Mutations in a nanobody designed against a DsrE family protein

The starting design was a nanobody (VHH) modelled against a DsrE family protein from Micrococcales, where it lay across a patch of helices and neighbouring loops. All structures and binding outcomes described here were predicted by computer, and none was measured at the bench. Residues are numbered sequentially along each chain, not by an antibody scheme.

Target sequence: MSEQNKIAVVIYEPASGDISRVYRGLKTAAEFVEAGDDVAIVFDGSGVEALAALTDTSNPLHALLTSLKDDVRGACAYCATGHKVKDQLVAGGWPLLDQAAGEASIRDLVNEGRQVLNY

Starting nanobody: EVQVVESGGGLVQPGGSLRLSCAASGFASSDDVVSMGWYRQAPGNQHERVAIIGIEGRTNYPDSVKGRFTISRDNAKNTGYLQMNSLKSEDTAVYYCAARLKDLLGISYWGQGTQVTVSS

Modelled complex:
Amino acid sequence: MSEQNKIAVVIYEPASGDISRVYRGLKTAAEFVEAGDDVAIVFDGSGVEALAALTDTSNPLHALLTSLKDDVRGACAYCATGHKVKDQLVAGGWPLLDQAAGEASIRDLVNEGRQVLNY
Amino acid sequence: EVQVVESGGGLVQPGGSLRLSCAASGFASSDDVVSMGWYRQAPGNQHERVAIIGIEGRTNYPDSVKGRFTISRDNAKNTGYLQMNSLKSEDTAVYYCAARLKDLLGISYWGQGTQVTVSS
């Protein structure tokens, strides 16, 4: 039996950007989750806006995000404040990450032994 | 038409065991089911995944159940199982099975749920 992969999918692509990159990041995460691998999804930088947009039930990617809710580690706290989505993310039940002086810690993901895939 | 049916829920005392079953049917080939997962929902909470198993048998669990819950699947019968040992009152929830098929949209098929109650 091969060892479990440990990966992180970090999404930087904003809601106003290329929605296909957000989709590819989430679908790649889903492929690993479905294989039984250890997956952490982080929304960082402008990607916090993508998380906020996908929380809307009318968004065509909402169902995909919902299927991965347990694999989402969270969104960068500093970024959520700066992009003015903090209240929306908190209301949606999404953790805010602040381990790196108020920001999400990519170093923590690497220290966990994860391959990091950026979108 | 794809159908997912859970069974095996019930009432147990703390420290007891239950085995849940998940029968999936209505697909063209047994290898169309790429994963099976078990989720639970207590009143007032959202769904939480407690186990997932891929087609090659690799499994994943959250820390809250790791070591106590074991997921398995019998691909020939298109059936998944969740063995729950050392049950605690916080395991009380409706348990749902989800089967994911190969498709572009990532759609999962869910059963109706089976109640598990852990109480003295």

The binder's V34 and S35, in CDR1, rested against E34 on a target helix. R100 in CDR3 formed a salt bridge with that glutamate and a hydrogen bond with target S67. In CDR2, I52 lay against target V33, while R58 hydrogen-bonded to target S2, ran along target Q4, A35 and G36, and paired with target D37. Binder T59 made a backbone hydrogen bond with target Q4, and binder N60 bonded to the backbone of target D37. From the framework, R49 touched target D70 and formed a salt bridge with target D71.

V34N, in CDR1, was a better predicted binder than the starting design. Valine had only leaned on target E34, whereas asparagine hydrogen-bonded to it, and an amide is plausibly a better neighbour for a carboxylate than a hydrocarbon is. This variant became the parent.

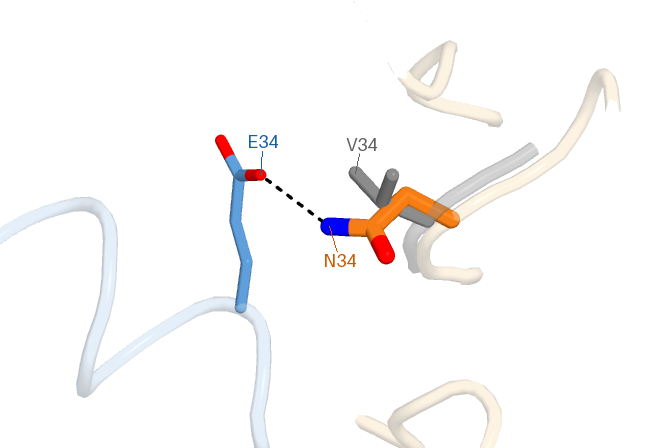
V34N beside target E34, with the old side chain in gray, the new one in orange and the target in blue. In every panel, a dashed line is a polar contact in that particular model; the discussion ignores those that don't recur across predictions.

R58G, in CDR2, came out far behind the parent in the prediction. The arginine had hydrogen-bonded to target S2 and the backbone of target E3, lain against target Q4 and G36, and paired with target D37. Glycine has no side chain to do any of this, and the variant could not be placed reliably on the target.

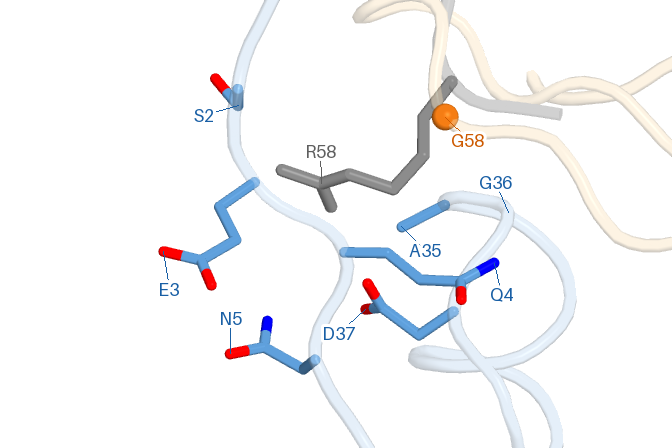
R58G with target S2, E3, Q4, G36 and D37.

N60Q, also in CDR2, gave a much poorer predicted binder. The asparagine had only grazed target Q4, G36, D37 and D38, yet lengthening it by a methylene left the binding mode uncertain. Such light contacts do not explain so large a loss.

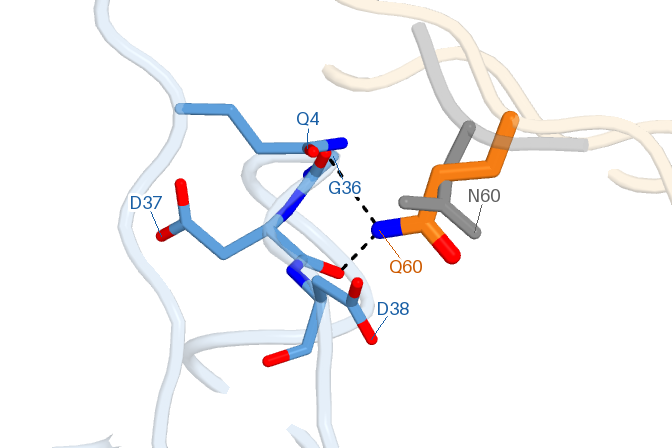
N60Q with target Q4, G36, D37 and D38.

With R58S, the design fell far behind in the prediction, and no dependable complex emerged. Serine can form hydrogen bonds, but it is uncharged and probably too short to span target S2 and D37 as arginine had.

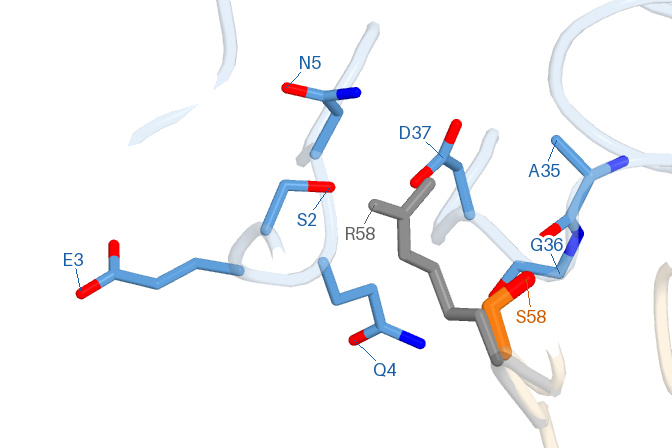
R58S laid onto the parent's pose, near target S2, Q4 and D37.

The CDR1 mutation S35R made the nanobody a far poorer predicted binder. The small serine had sat against target E34. Arginine might seem a natural partner for that glutamate, but the variant found no settled position, suggesting that the site lacked room for it.

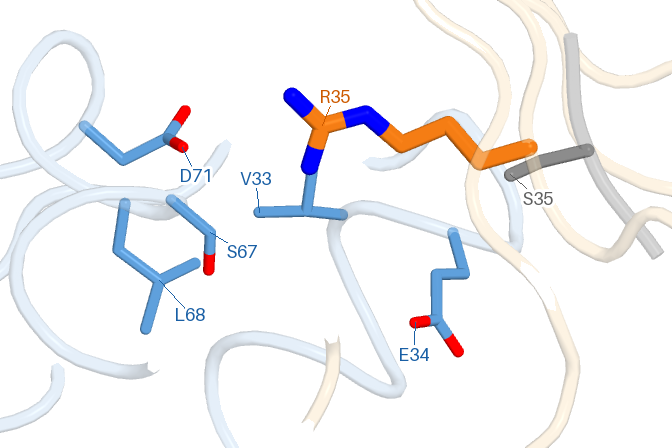
S35R with target V33, E34, S67, L68 and D71.

R58N finished a long way behind the parent in the prediction, with its placement unresolved. Asparagine keeps a hydrogen-bond donor, but that apparently could not replace arginine's reach along the target loops and its charge beside target D37.

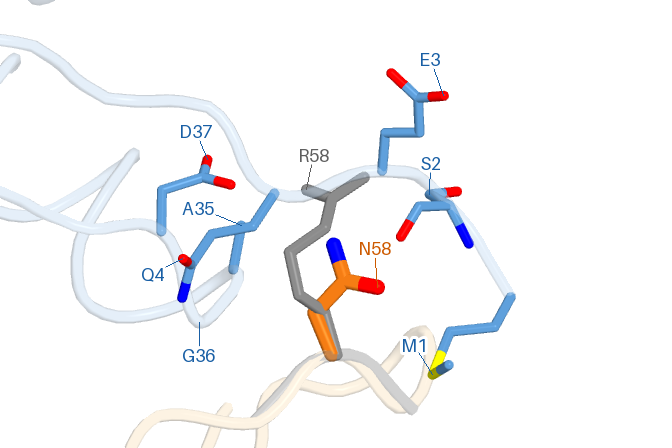
R58N with target S2, E3, Q4, G36 and D37.

N60Y was a much poorer predicted binder. An aromatic ring replaced the small amide at the edge of target Q4 and G36 to D38, and the complex became uncertain. As with glutamine, extra size may have been the difficulty.

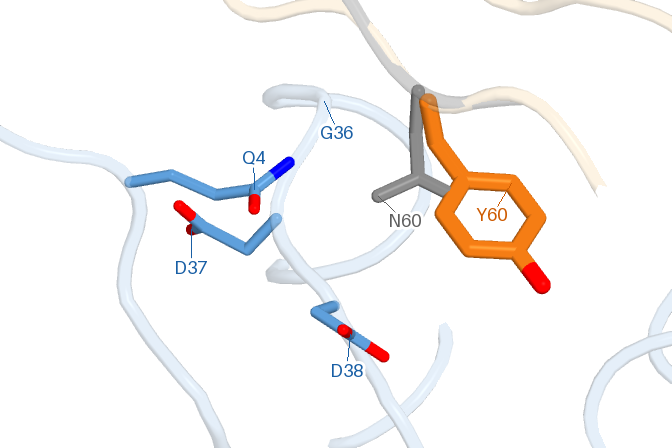
N60Y laid onto the parent's pose, near target Q4, G36, D37 and D38.

R58G/G106V, spanning CDR2 and CDR3, came out far behind in the prediction. Binder G106 had made no consistent contact, and the double mutant had no trustworthy pose in which to examine the valine. R58G alone had already caused a large loss, so this said little about G106V.

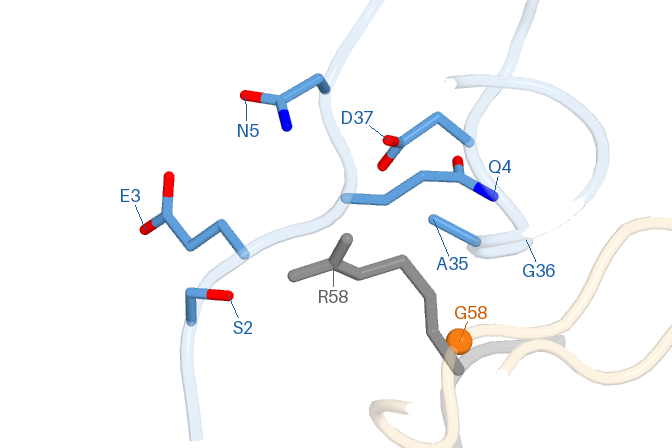
R58G in the double mutant, laid onto the parent's pose near target S2, Q4 and D37.

R58Y was a poorer predicted binder, though by less than the earlier replacements at this position. Tyrosine hydrogen-bonded to the backbone of target S2 and lay against target E3, Q4 and G36, but the salt bridge to target D37 was gone. A long side chain seemed to preserve part of arginine's role, with charge probably supplying the rest.

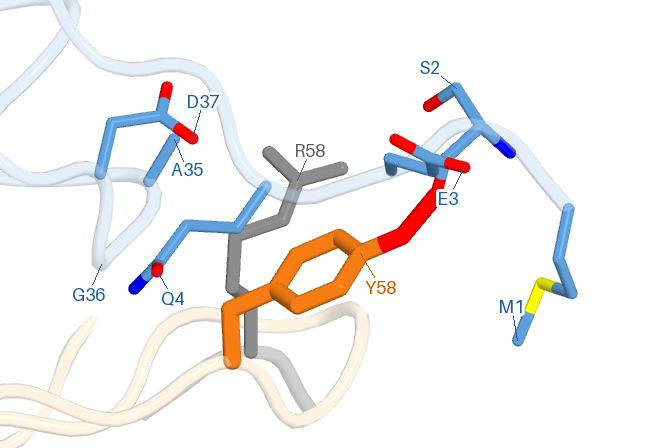
R58Y with target S2, E3, Q4, G36 and D37.

R100L, in CDR3, came out about level with the parent in the prediction. Leucine gave up the salt bridge to target E34 but still rested against that residue, which suggested that nonpolar contact could serve here without a positive charge. The V34N design remained the parent.

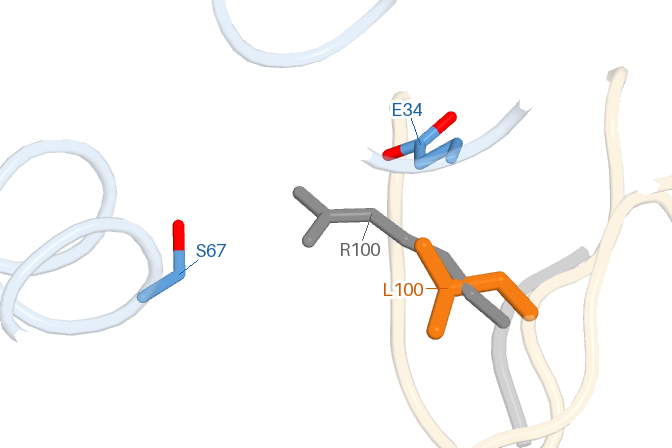
R100L with target E34 and S67.

S35A/R58G produced a far poorer predicted binder, without a reliable binding mode. It removed both the serine hydroxyl near target E34 and the arginine paired with target D37. Since R58G was so damaging alone, the effect of the alanine could not be judged.

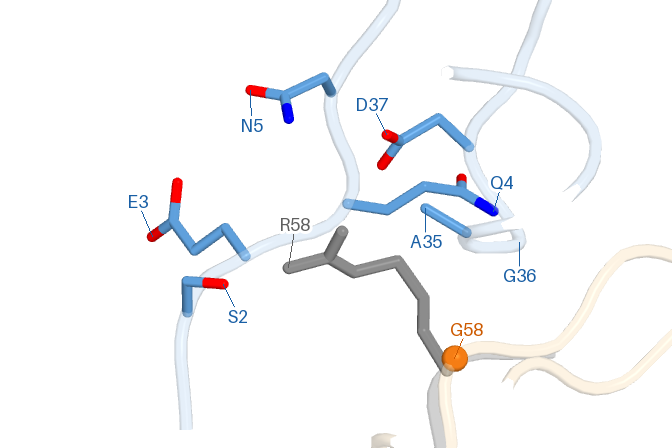
R58G in the S35A/R58G variant, laid onto the parent's pose near target S2, Q4 and D37.

The prediction put S35Q far behind the parent. Glutamine could in principle donate a hydrogen bond to target E34, which serine had touched, but no convincing complex formed. A charged and a neutral long side chain had now fared alike, pointing to size as the likely constraint.

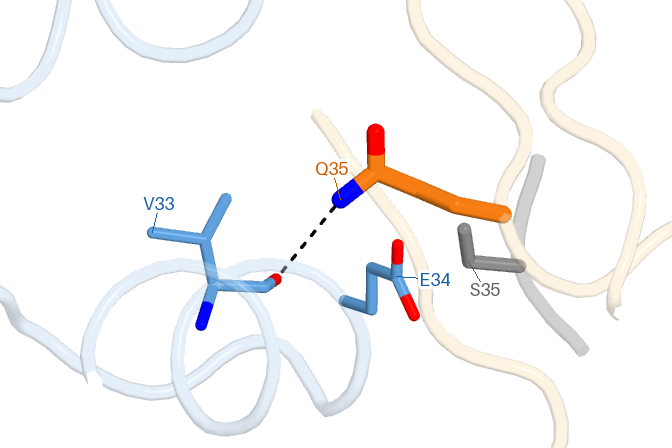
S35Q with target V33 and E34.

T59I, in CDR2, was a much poorer predicted binder and could not be positioned with confidence. Threonine had engaged target Q4 through a backbone hydrogen bond, which isoleucine could also make, so that contact does not account for the result.

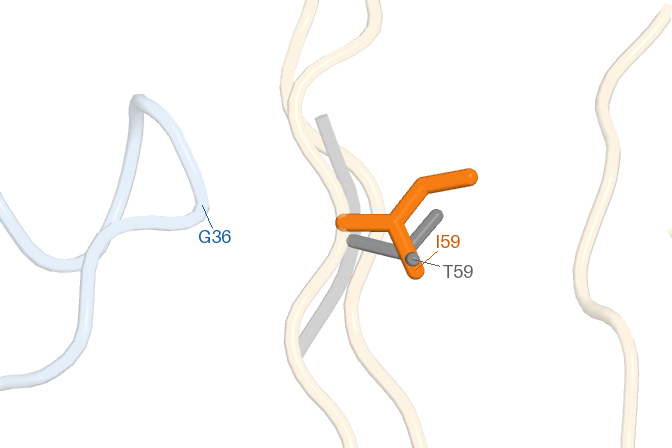
T59I with target G36.

R100E landed far behind in the prediction, with no well-defined complex. It put a carboxylate where arginine had paired with target E34. Because neutral leucine had been tolerated, repulsion between the glutamates was a likelier cause than the missing salt bridge.

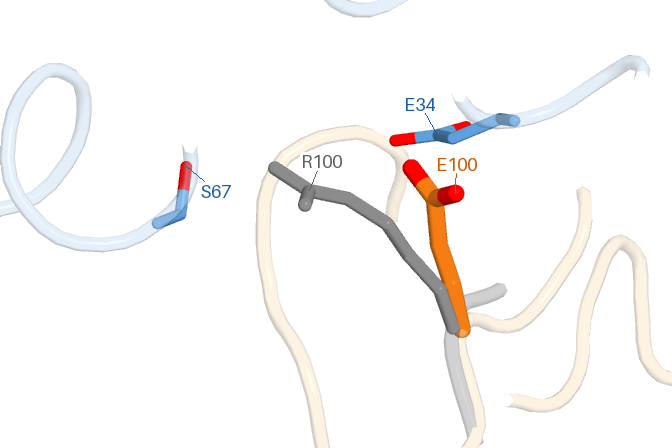
R100E laid onto the parent's pose, near target E34 and S67.

I55Y/G106V, in CDR2 and CDR3, came out ahead in the prediction. Binder position 55 had no lasting target contact before or after. V106, unlike the glycine, settled against target A63 and L64, a nonpolar helical patch suited to its methyl groups. Elsewhere, binder S35 gained a hydrogen bond to target E34 as binder N34 lost its own, binder N60 bonded to target Q4, and binder L105 met target K27. The valine offered a plausible explanation, but neither mutation was tested alone. Both joined V34N in the new parent.

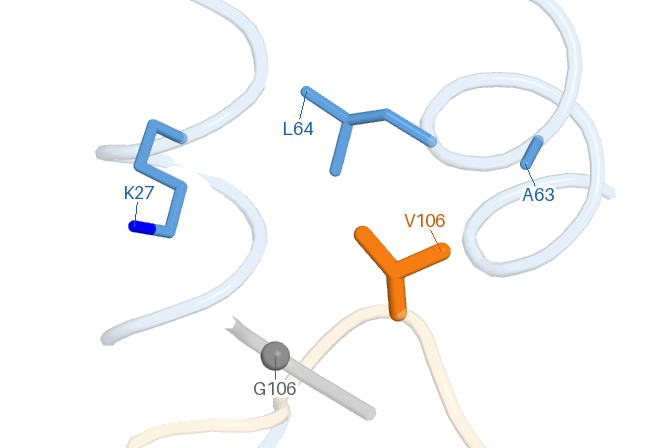
G106V with target K27, A63 and L64.

T59V/N60L was a far poorer predicted binder than this parent. V59 kept the backbone hydrogen bond with target Q4, but L60 lost asparagine's bond to it and lay against target D38 instead. Binder R58 also lost its close fit against target Q4 and D37. Nonpolar side chains may suit this polar patch badly, although the loss could not be assigned to either mutation.

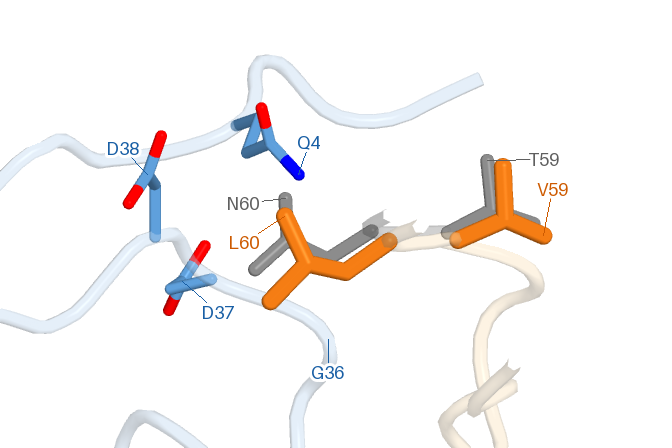
T59V/N60L with target Q4, G36, D37 and D38.

For N34W/R58S, the prediction was far behind that of the parent, and the pose was doubtful. Binder N34 had by now only brushed target E34, while binder R58 still linked target S2, E3 and D37. The earlier result for R58S could account for the loss, leaving the tryptophan's effect unknown.

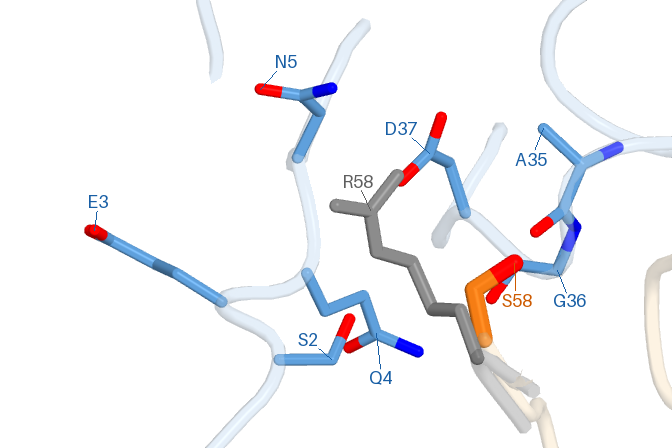
R58S in the double mutant, laid onto the parent's pose near target S2, Q4 and D37.

I107T, in CDR3, gave a better predicted binder and was kept. Neither side chain made sustained contact with the target, but neighbouring contacts shifted. Binder D103 gained a backbone hydrogen bond with target K27, binder V106 traded target A63 for E34, and binder L105 left target K27 and E34. The benefit was presumably indirect, perhaps through the way the loop sat.

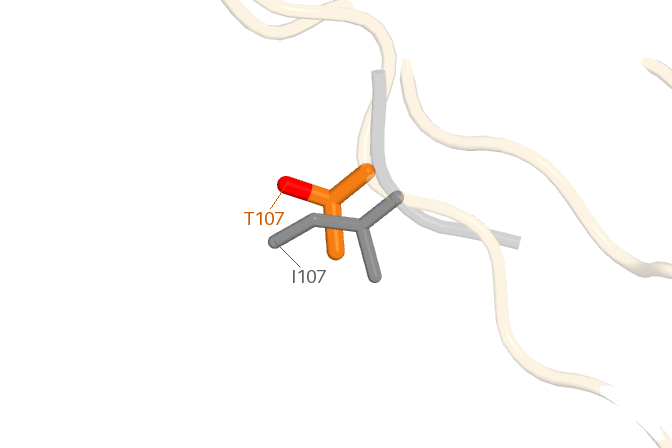
I107T, with no target residue close enough to be drawn.

The best design overall was V34N/I55Y/G106V/I107T, a far better predicted binder than the start, with a confidently modelled interface.

Final nanobody: EVQVVESGGGLVQPGGSLRLSCAASGFASSDDVNSMGWYRQAPGNQHERVAIIGYEGRTNYPDSVKGRFTISRDNAKNTGYLQMNSLKSEDTAVYYCAARLKDLLVTSYWGQGTQVTVSS

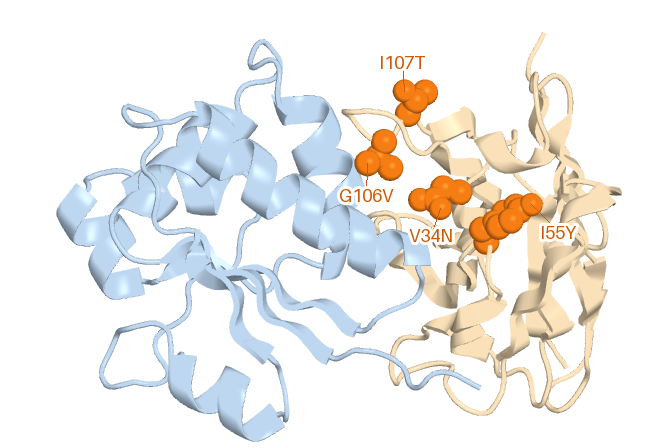
The final complex, with the target in pale blue, the binder in pale orange and the side chains changed from the start as orange spheres.

Against this target, the predictions favored a polar CDR2 facing target S2 to Q4 and G36 to D38. That meant a long, positive arginine at binder position 58 to pair with target D37, followed by threonine and asparagine at 59 and 60 to bond with target Q4. Around target E34, they favored a small serine at binder position 35, asparagine over valine at 34, and either arginine or leucine at 100. They also favored V106 beside target L64, in company with binder Y55, and threonine over isoleucine at binder position 107. Binder I52 on target V33 and E34, and framework H47 and R49 along target K69 to D71, completed the interface but were never varied. The predictions argued against shortening binder residue 58, enlarging 35 or 60, making 59 nonpolar either alone or together with 60, and placing a negative charge at 100 next to target E34.